# Reshaping a nanobody against a STAS domain protein

A glycine, the one residue with no side chain, lies among leucines and valines on a helical surface of the target, a STAS domain-containing protein from Ignavibacteriota. The starting nanobody (VHH) was modelled against this surface.

Target sequence: MRAVIENFEKLLVNDIVIEVVNLTRATHNEADQLKKNLDASIENNEKKIIVDLSHCEFIDPTFLGVLVLALKSIAKIGGDIRLVKPDQTLKDLTGKNGTLNVFNIYESVNEAVKSFEIKGDQNYYLGNGAPLLI

Starting nanobody: EVQLVESGGGVVQPGGSLRLSCAASGFTFDDDVEAWYRQAAGIERELIASIILGDLPIYVDSVKGRFTISRDNSENTMYLQMNSLRAEDTGLYYCARHDLDDISGEYWGQGTLVTVSS

Modelled complex:
Amino acid sequence: MRAVIENFEKLLVNDIVIEVVNLTRATHNEADQLKKNLDASIENNEKKIIVDLSHCEFIDPTFLGVLVLALKSIAKIGGDIRLVKPDQTLKDLTGKNGTLNVFNIYESVNEAVKSFEIKGDQNYYLGNGAPLLI
Amino acid sequence: EVQLVESGGGVVQPGGSLRLSCAASGFTFDDDVEAWYRQAAGIERELIASIILGDLPIYVDSVKGRFTISRDNSENTMYLQMNSLRAEDTGLYYCARHDLDDISGEYWGQGTLVTVSS
Repeated sequence: MRAVIENFEKLLVNDIVIEVVNLTRATHNEADQLKKNLDASIENNEKKIIVDLSHCEFIDPTFLGVLVLALKSIAKIGGDIRLVKPDQTLKDLTGKNGTLNVFNIYESVNEAVKSFEIKGDQNYYLGNGAPLLI
Repeated sequence: EVQLVESGGGVVQPGGSLRLSCAASGFTFDDDVEAWYRQAAGIERELIASIILGDLPIYVDSVKGRFTISRDNSENTMYLQMNSLRAEDTGLYYCARHDLDDISGEYWGQGTLVTVSS
């Protein structure tokens, strides 16, 4: 049994990369590793990335900056980064006027995965991280 | 060397306005995060507003709709326009820069005092 949980875990569901952030406090101390992970995925032409922030109770501006930089980069290859919302203590980041409103944000990994899957209707995503069309 | 110098603090009545400036030298604003922090008496320094990559502004709920962060690249200066000031806005205001290409690079100004009182 594993005694130590890695700060970041990478999961794959079909062609969707899920970057799990196992940090209660996501700060500049960990931002470099997040940047390396997301840059590597984008360089490998991974166009569907989910960053799971659900464990985070604090996120500093540097960590947020890495997320936004990656969103701009993935848009250039026609992809998107979608988020699982952080802990309720950070609800002010996820509302209509919240800091993270440039992202498509979901309640759970399962909902975020489903958002990348088009079923029956012409729900599609523009190549620059475009909004969900329903 | 990298320097951040705040100015524009002062004494103002409730409901008034101030514009803080953060002049940068030793670097040019580019792929980084600039932020304003506030430290009130007896409270830890807290983020109040940030601008990410010169483009995306961030505000905490207590200042949304009242404060506006902006950046003027031609003057290498970041601003915080503070309107509808309240007594709880009193404190030392610091600007900071977080370098996204060199994560060890964190720079702070010395602070400018804002006092909101009648």

All structures here, and every rise or fall in binding, came from computation and were never checked by experiment. Residues are numbered sequentially along each chain, not by an antibody scheme. Each candidate carried one or more replacements in the nanobody and was compared with the current lead, the best design up to that point.

## Candidate 1: Leu53 to Val

In the starting design, Leu53 of CDR2 rested against the target's Val68, Leu69 and Lys72. Replacing it with Val was predicted to be deleterious. No reliable binding geometry emerged, but Val is shorter than Leu and may have fallen short of this patch.

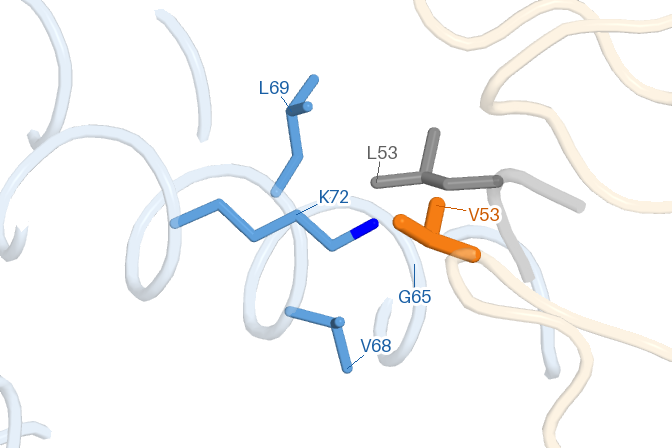
Leu53 to Val, with the old side chain in gray, the new one in orange, and target residues Gly65, Val68, Leu69 and Lys72 in blue. In every panel, a dashed line is a polar contact in that particular model; a bond that most other predictions lack is treated as absent in the text.

## Candidate 2: Ile52 to Leu

The neighboring CDR2 residue, Ile52, lay over the target's Leu64, Gly65 and Val68. With Leu in its place, predicted affinity fell, and the nanobody could not be placed with confidence. The two residues are isomers, so the position of the branch probably mattered, perhaps because the target's glycine allows a close, shape-sensitive fit.

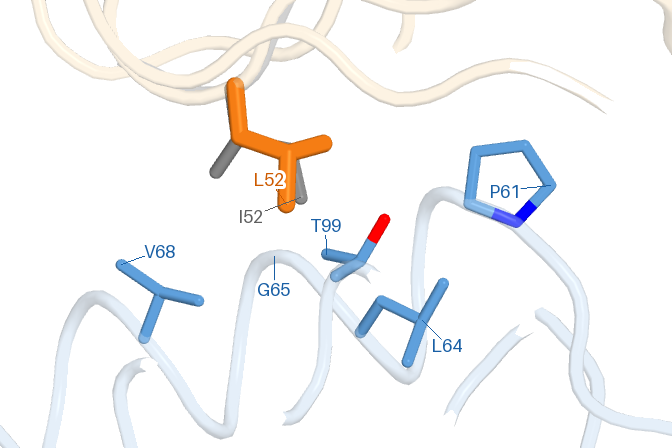
Ile52 to Leu, beside target residues Pro61, Leu64, Gly65 and Val68.

## Candidate 3: Leu100 to Gln

Leu100 in CDR3, which also touched the target's Gly65, became Gln. This candidate was expected to be a weaker binder. Its contacts were uncertain, although an amide pressed against glycine would plausibly lose water without finding good hydrogen-bond partners.

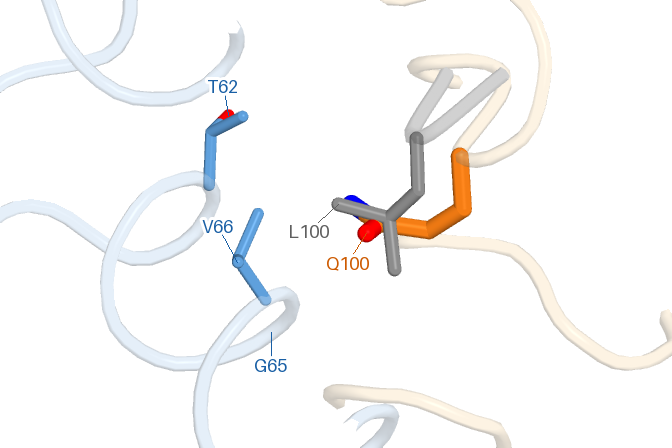
Leu100 to Gln, near target residues Thr62, Gly65 and Val66.

## Candidate 4: Ile52 to Pro

Pro took the place of Ile52, which covered the target's Leu64, Gly65 and Val68. The replacement was predicted to destabilize the complex, and it gave no dependable structure. Pro has less reach than Ile and constrains the backbone, either of which could have disturbed CDR2.

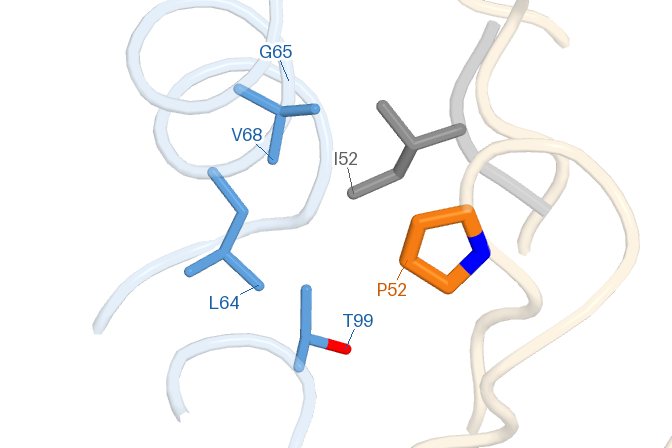
Ile52 to Pro, with target residues Leu64, Gly65, Val68 and Thr99.

## Candidate 5: Leu56 to Ile

Further along CDR2, Leu56 sat against the target's Val68 and Val102. Exchanging it for Ile was predicted to be neutral, so the starting design remained the current lead. Ile reached the same valines, suggesting that branching mattered less here than at position 52.

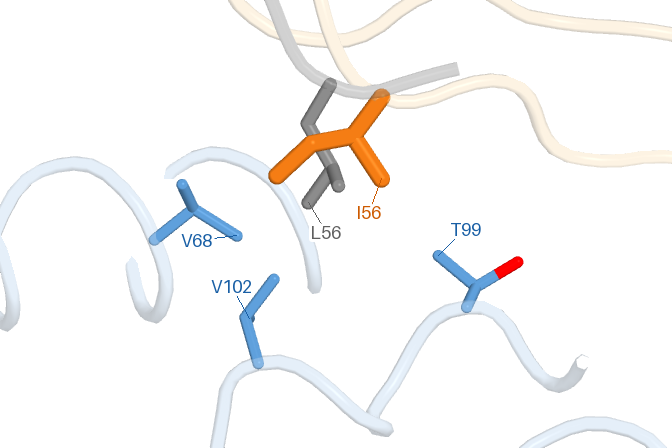
Leu56 to Ile, next to target residues Val68, Thr99 and Val102.

## Candidate 6: Asp31 to Asn

Asp31 in CDR1 had no consistent contact with the target. Predicted affinity rose when it became Asn, and this candidate became the current lead.

Asn31 settled against the target's Leu69. Elsewhere, the nanobody's Leu53 lost touch with target Lys72, as did its Ile103 with target His28. Asn is about the size of Asp but uncharged, which probably made it easier to accommodate beside a hydrophobic side chain.

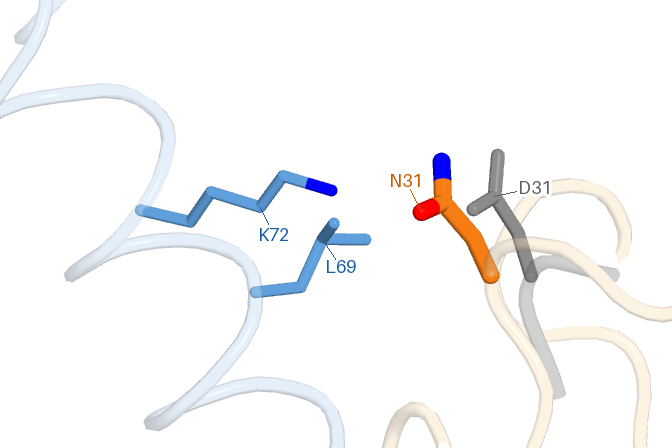
Asp31 to Asn, with target residues Leu69 and Lys72.

## Candidate 7: Asp55 to Glu

Asp55 in CDR2 had formed a salt bridge with the target's Lys72 in the starting model, but had no stable partner in the current lead. Lengthening it to Glu was predicted to be beneficial, and Glu55 was carried forward with Asn31. The new residue paired with that lysine, presumably because an extra methylene brought the carboxylate within easier reach.

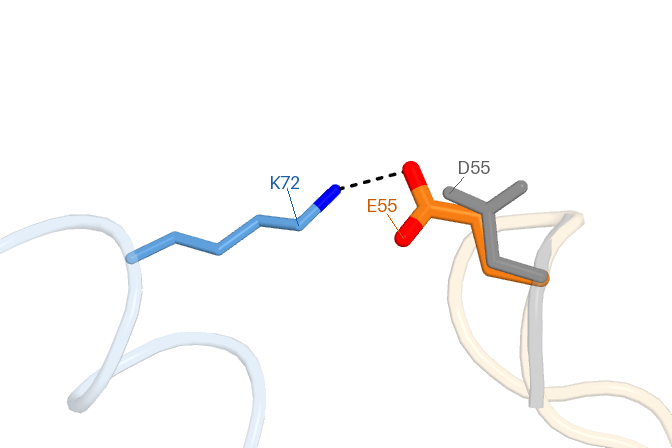
Asp55 to Glu, beside target residue Lys72.

## Candidate 8: Leu53 to Gly

In the current lead, Leu53 again contacted the target's Val68, Leu69 and Lys72. With Gly there, the nanobody was expected to be a far weaker binder, and its placement became uncertain. Removing the side chain likely cost hydrophobic packing and loosened the loop, in keeping with the earlier result for Val.

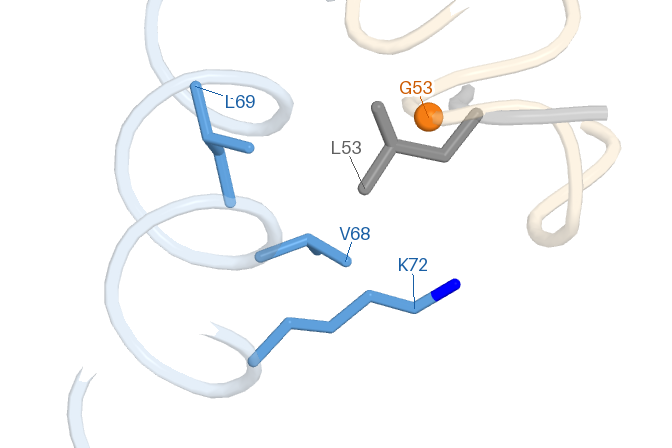
Leu53 to Gly, laid onto the earlier design's pose, with target residues Val68, Leu69 and Lys72.

## Candidate 9: Leu56 to Phe

Leu56, still against the target's Val68 and Val102, was enlarged to Phe. Predicted affinity stayed about level, and the current lead was retained. The ring met the same valines, so this spot appeared to accept various hydrophobic shapes without rewarding extra bulk.

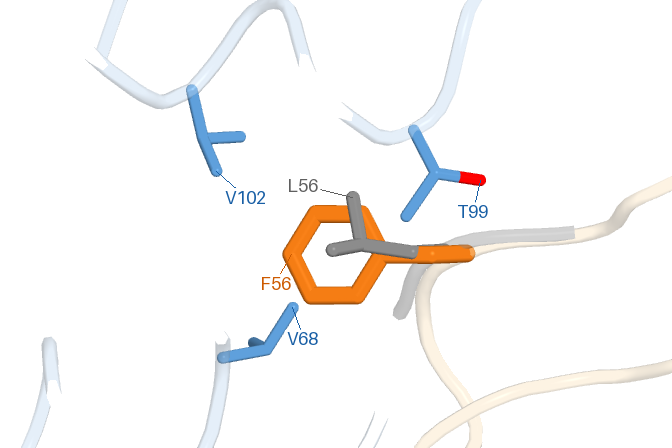
Leu56 to Phe, near target residues Val68, Thr99 and Val102.

## Candidate 10: Asn31 to Tyr

Asn31, which leaned on the target's Leu69, became Tyr. The replacement was predicted to be strongly deleterious. Tyr kept that contact, but the nanobody's Ile58 lost one with target Pro61. The large ring may have shifted the nanobody, though the contacts hardly explain so large a loss.

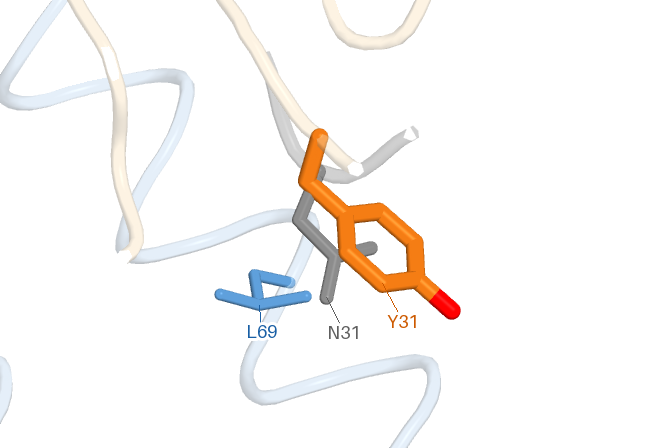
Asn31 to Tyr, beside target residue Leu69.

## Candidate 11: Asn31 to Asp

This candidate returned Asn31, next to the target's Leu69, to the original Asp while keeping Glu55. Predicted affinity fell, so Asn stayed. Asp only grazed the target's Leu69 and Lys72, supporting the idea that a neutral amide sat more comfortably at this hydrophobic edge.

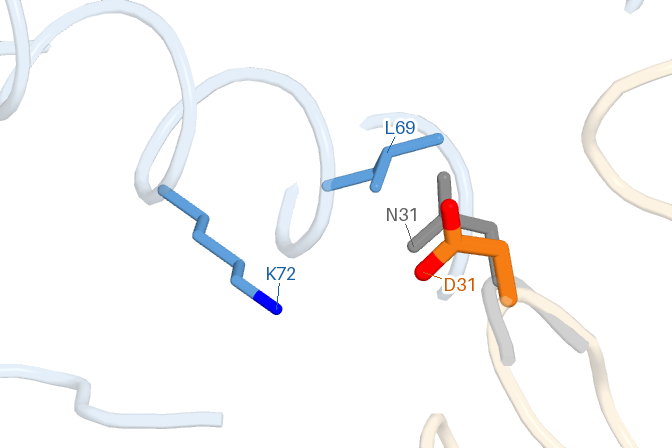
Asn31 to Asp, with target residues Leu69 and Lys72.

## Candidate 12: Asn31 to Leu, Leu56 to Thr, His98 to Leu and Leu100 to Asp

These replacements spanned all three CDRs. Beforehand, Asn31 touched target Leu69, Leu56 met target Val68 and Val102, His98 brushed target Thr62, and Leu100 covered target Gly65 and Leu69.

Together, the changes were predicted to destabilize the complex severely, and none was kept. No trustworthy structure resulted. A charge at position 100 or reduced hydrophobic surface at 56 could have been costly, but no single replacement could be blamed.

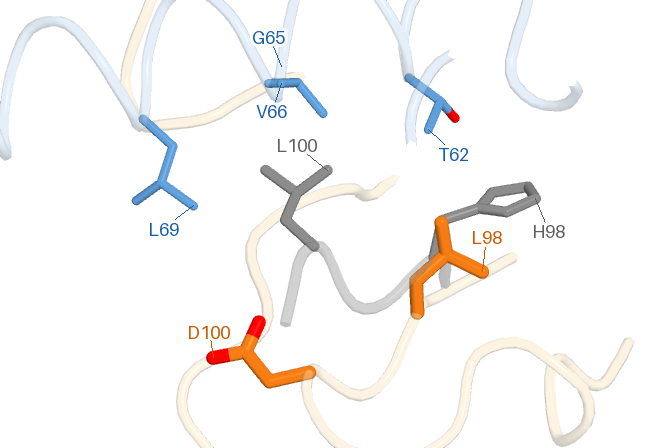
Leu100 to Asp and His98 to Leu, laid onto the earlier design's pose, with target residues Thr62, Gly65, Val66 and Leu69.

## Candidate 13: Asp30 to Glu, His98 to Gln, Ile103 to Leu and Glu106 to Tyr

Neither Asp30 in CDR1 nor Glu106 in CDR3 had a lasting target contact. Elsewhere in CDR3, His98 only skimmed the target's Thr62, while Ile103 lay against target Ala31, Asp32 and Lys35. The candidate was expected to be a stronger binder and became the current lead, with all four replacements.

Gln98 now packed against target Thr62, and Leu103 added target Val66 to the partners Ile had held. The backbone of the nanobody's Leu100 also gained a hydrogen bond to target Lys35, while Glu30 and Tyr106 found no steady partners. A better-seated CDR3 is a reasonable inference, although the individual contributions were not separated.

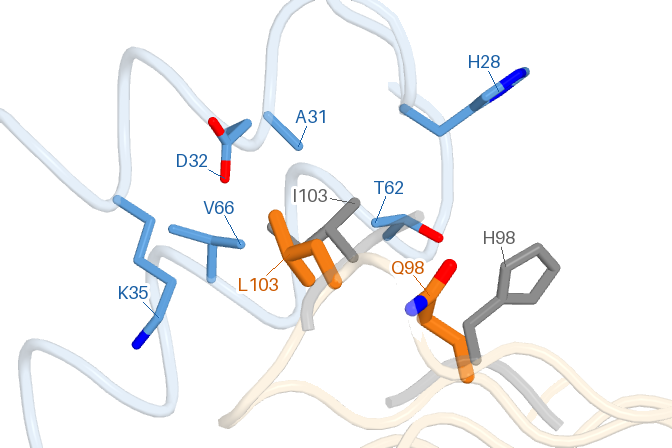
Ile103 to Leu and His98 to Gln, among target residues Ala31, Asp32, Lys35, Thr62 and Val66.

## Candidate 14: Leu56 to Ser

Small, polar Ser replaced Leu56, the partner of the target's Val68 and Val102. Predicted affinity fell sharply.

Ser made no stable contact. The nanobody's Ile52 left target Gly65 and Val68 and picked up target Pro61, and the hydrogen bond to target Lys35 vanished. A new salt bridge between framework Lys64 and target Asp92 did not compensate. Since Ile and Phe had been tolerated, position 56 probably needed a sizable hydrophobic group to hold CDR2 in place.

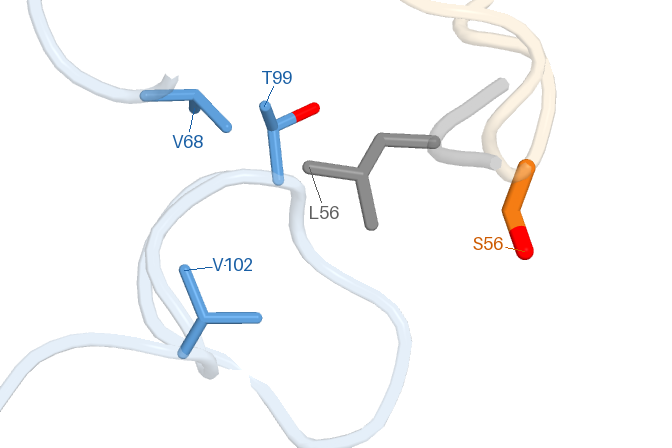
Leu56 to Ser, with target residues Val68, Thr99 and Val102.

## Candidate 15: Leu103 to Arg

Leu103 was nestled among the target's Ala31, Asp32, Lys35 and Val66. Changing it to Arg was predicted to be highly deleterious.

Arg touched only target Asp32, without forming a salt bridge, and the backbone hydrogen bond from the nanobody's Leu100 was lost. Salt bridges did appear from its Glu55 to target Lys72 and from its Asp101 to target Lys35, but they apparently could not make up for the lost nonpolar fit.

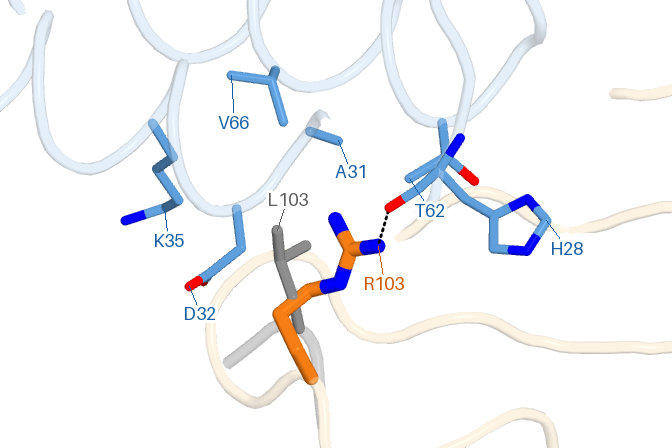
Leu103 to Arg, near target residues Ala31, Asp32, Lys35 and Val66.

## Candidate 16: Asn31 to Asp

Asn31, still touching the target's Leu69, again became Asp, now alongside the revised CDR3. The reversion was predicted to destabilize the complex.

This time Asp kept the contact with target Leu69 and formed a salt bridge with target Lys72. The nanobody's backbone gained a hydrogen bond from Pro57 to target Thr99 but lost the one from Leu100 to target Lys35. These contacts do not readily explain the outcome; the cost of stripping water from the carboxylate may have outweighed the ion pair.

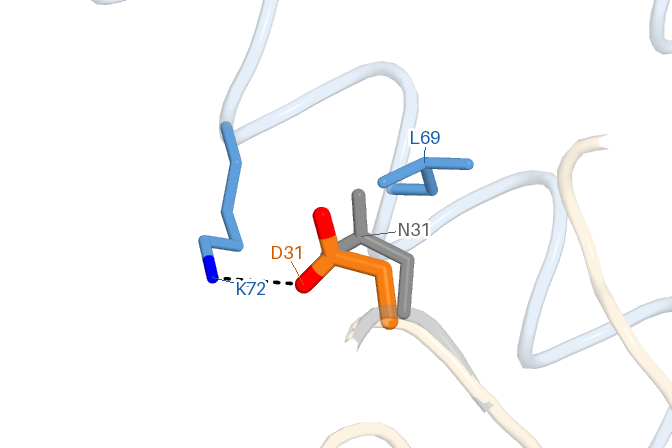
Asn31 to Asp, next to target residues Leu69 and Lys72.

## Candidate 17: Asn31 to Tyr, Ile52 to Thr, Leu53 to Ile and Gln98 to Asp

In the current lead, Asn31 met target Leu69, Ile52 covered target Leu64, Gly65 and Val68, Leu53 touched target Val68 and Leu69, and Gln98 rested on target Thr62. With all four replaced, the nanobody was expected to be a much weaker binder.

Tyr31 and Ile53 kept the old partners, Ile53 also reached target Lys72, and Asp98 hydrogen-bonded to target His28 and Thr62. However, Thr52 merely brushed target Pro61, the nanobody's Leu56 left both target valines, and the hydrogen bond to target Lys35 disappeared. Lost CDR2 packing probably outweighed the contacts gained elsewhere, though Tyr31 had also been strongly unfavorable alone in an earlier lead.

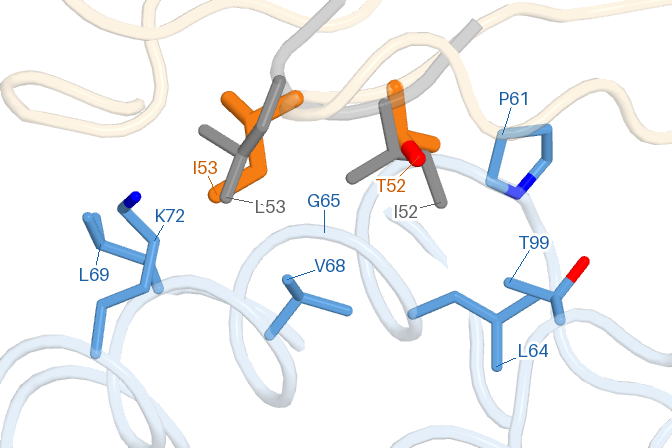
Leu53 to Ile and Ile52 to Thr, with target residues Pro61, Leu64, Gly65, Val68, Leu69 and Lys72.

## The resulting design

Candidate 13 was the best overall. It combined Asp31 to Asn and Asp55 to Glu with Asp30 to Glu, His98 to Gln, Ile103 to Leu and Glu106 to Tyr. It was expected to be a far stronger binder than the starting nanobody, although confidence in its modelled interface was only moderate.

Final nanobody: EVQLVESGGGVVQPGGSLRLSCAASGFTFENDVEAWYRQAAGIERELIASIILGELPIYVDSVKGRFTISRDNSENTMYLQMNSLRAEDTGLYYCARQDLDDLSGYYWGQGTLVTVSS

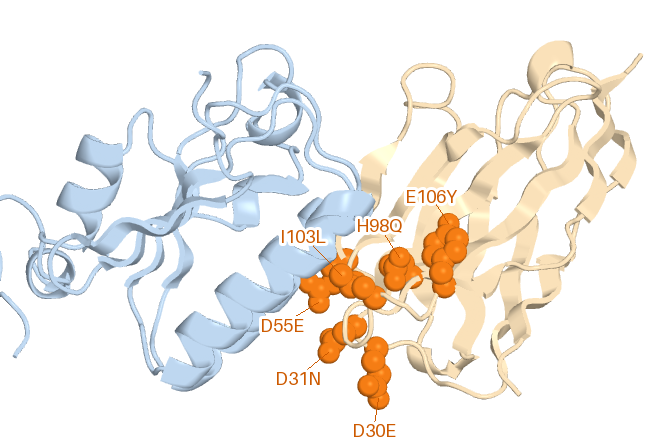
The final complex, with the target in pale blue, the nanobody in pale orange, and side chains that differ from the start as orange spheres.

## What this target wants from a binder

The predictions favored hydrophobic coverage of the helix around the target's Gly65, Val68 and Leu69. The nanobody's Ile52, Leu53 and Leu100 supplied much of it, and every candidate that altered them fared worse. Position 56 was more permissive, accepting Leu, Ile or Phe. The nanobody's Val33, Leu47 and Ser50 met target Pro61 but were never varied.

Around this core, the models preferred compact, neutral Asn at position 31. In CDR3 they favored nonpolar Leu103 with Gln98, a pairing whose benefit was seen only within a combined change. Glu was preferred to Asp at position 55, although its salt bridge to target Lys72 did not persist in the final model.

The predictions argued against shrinking Leu53, reshaping Ile52, placing polar or charged side chains at 56, 100 or 103, and using Asp or Tyr at 31. Added salt bridges did not rescue candidates that had given up hydrophobic packing.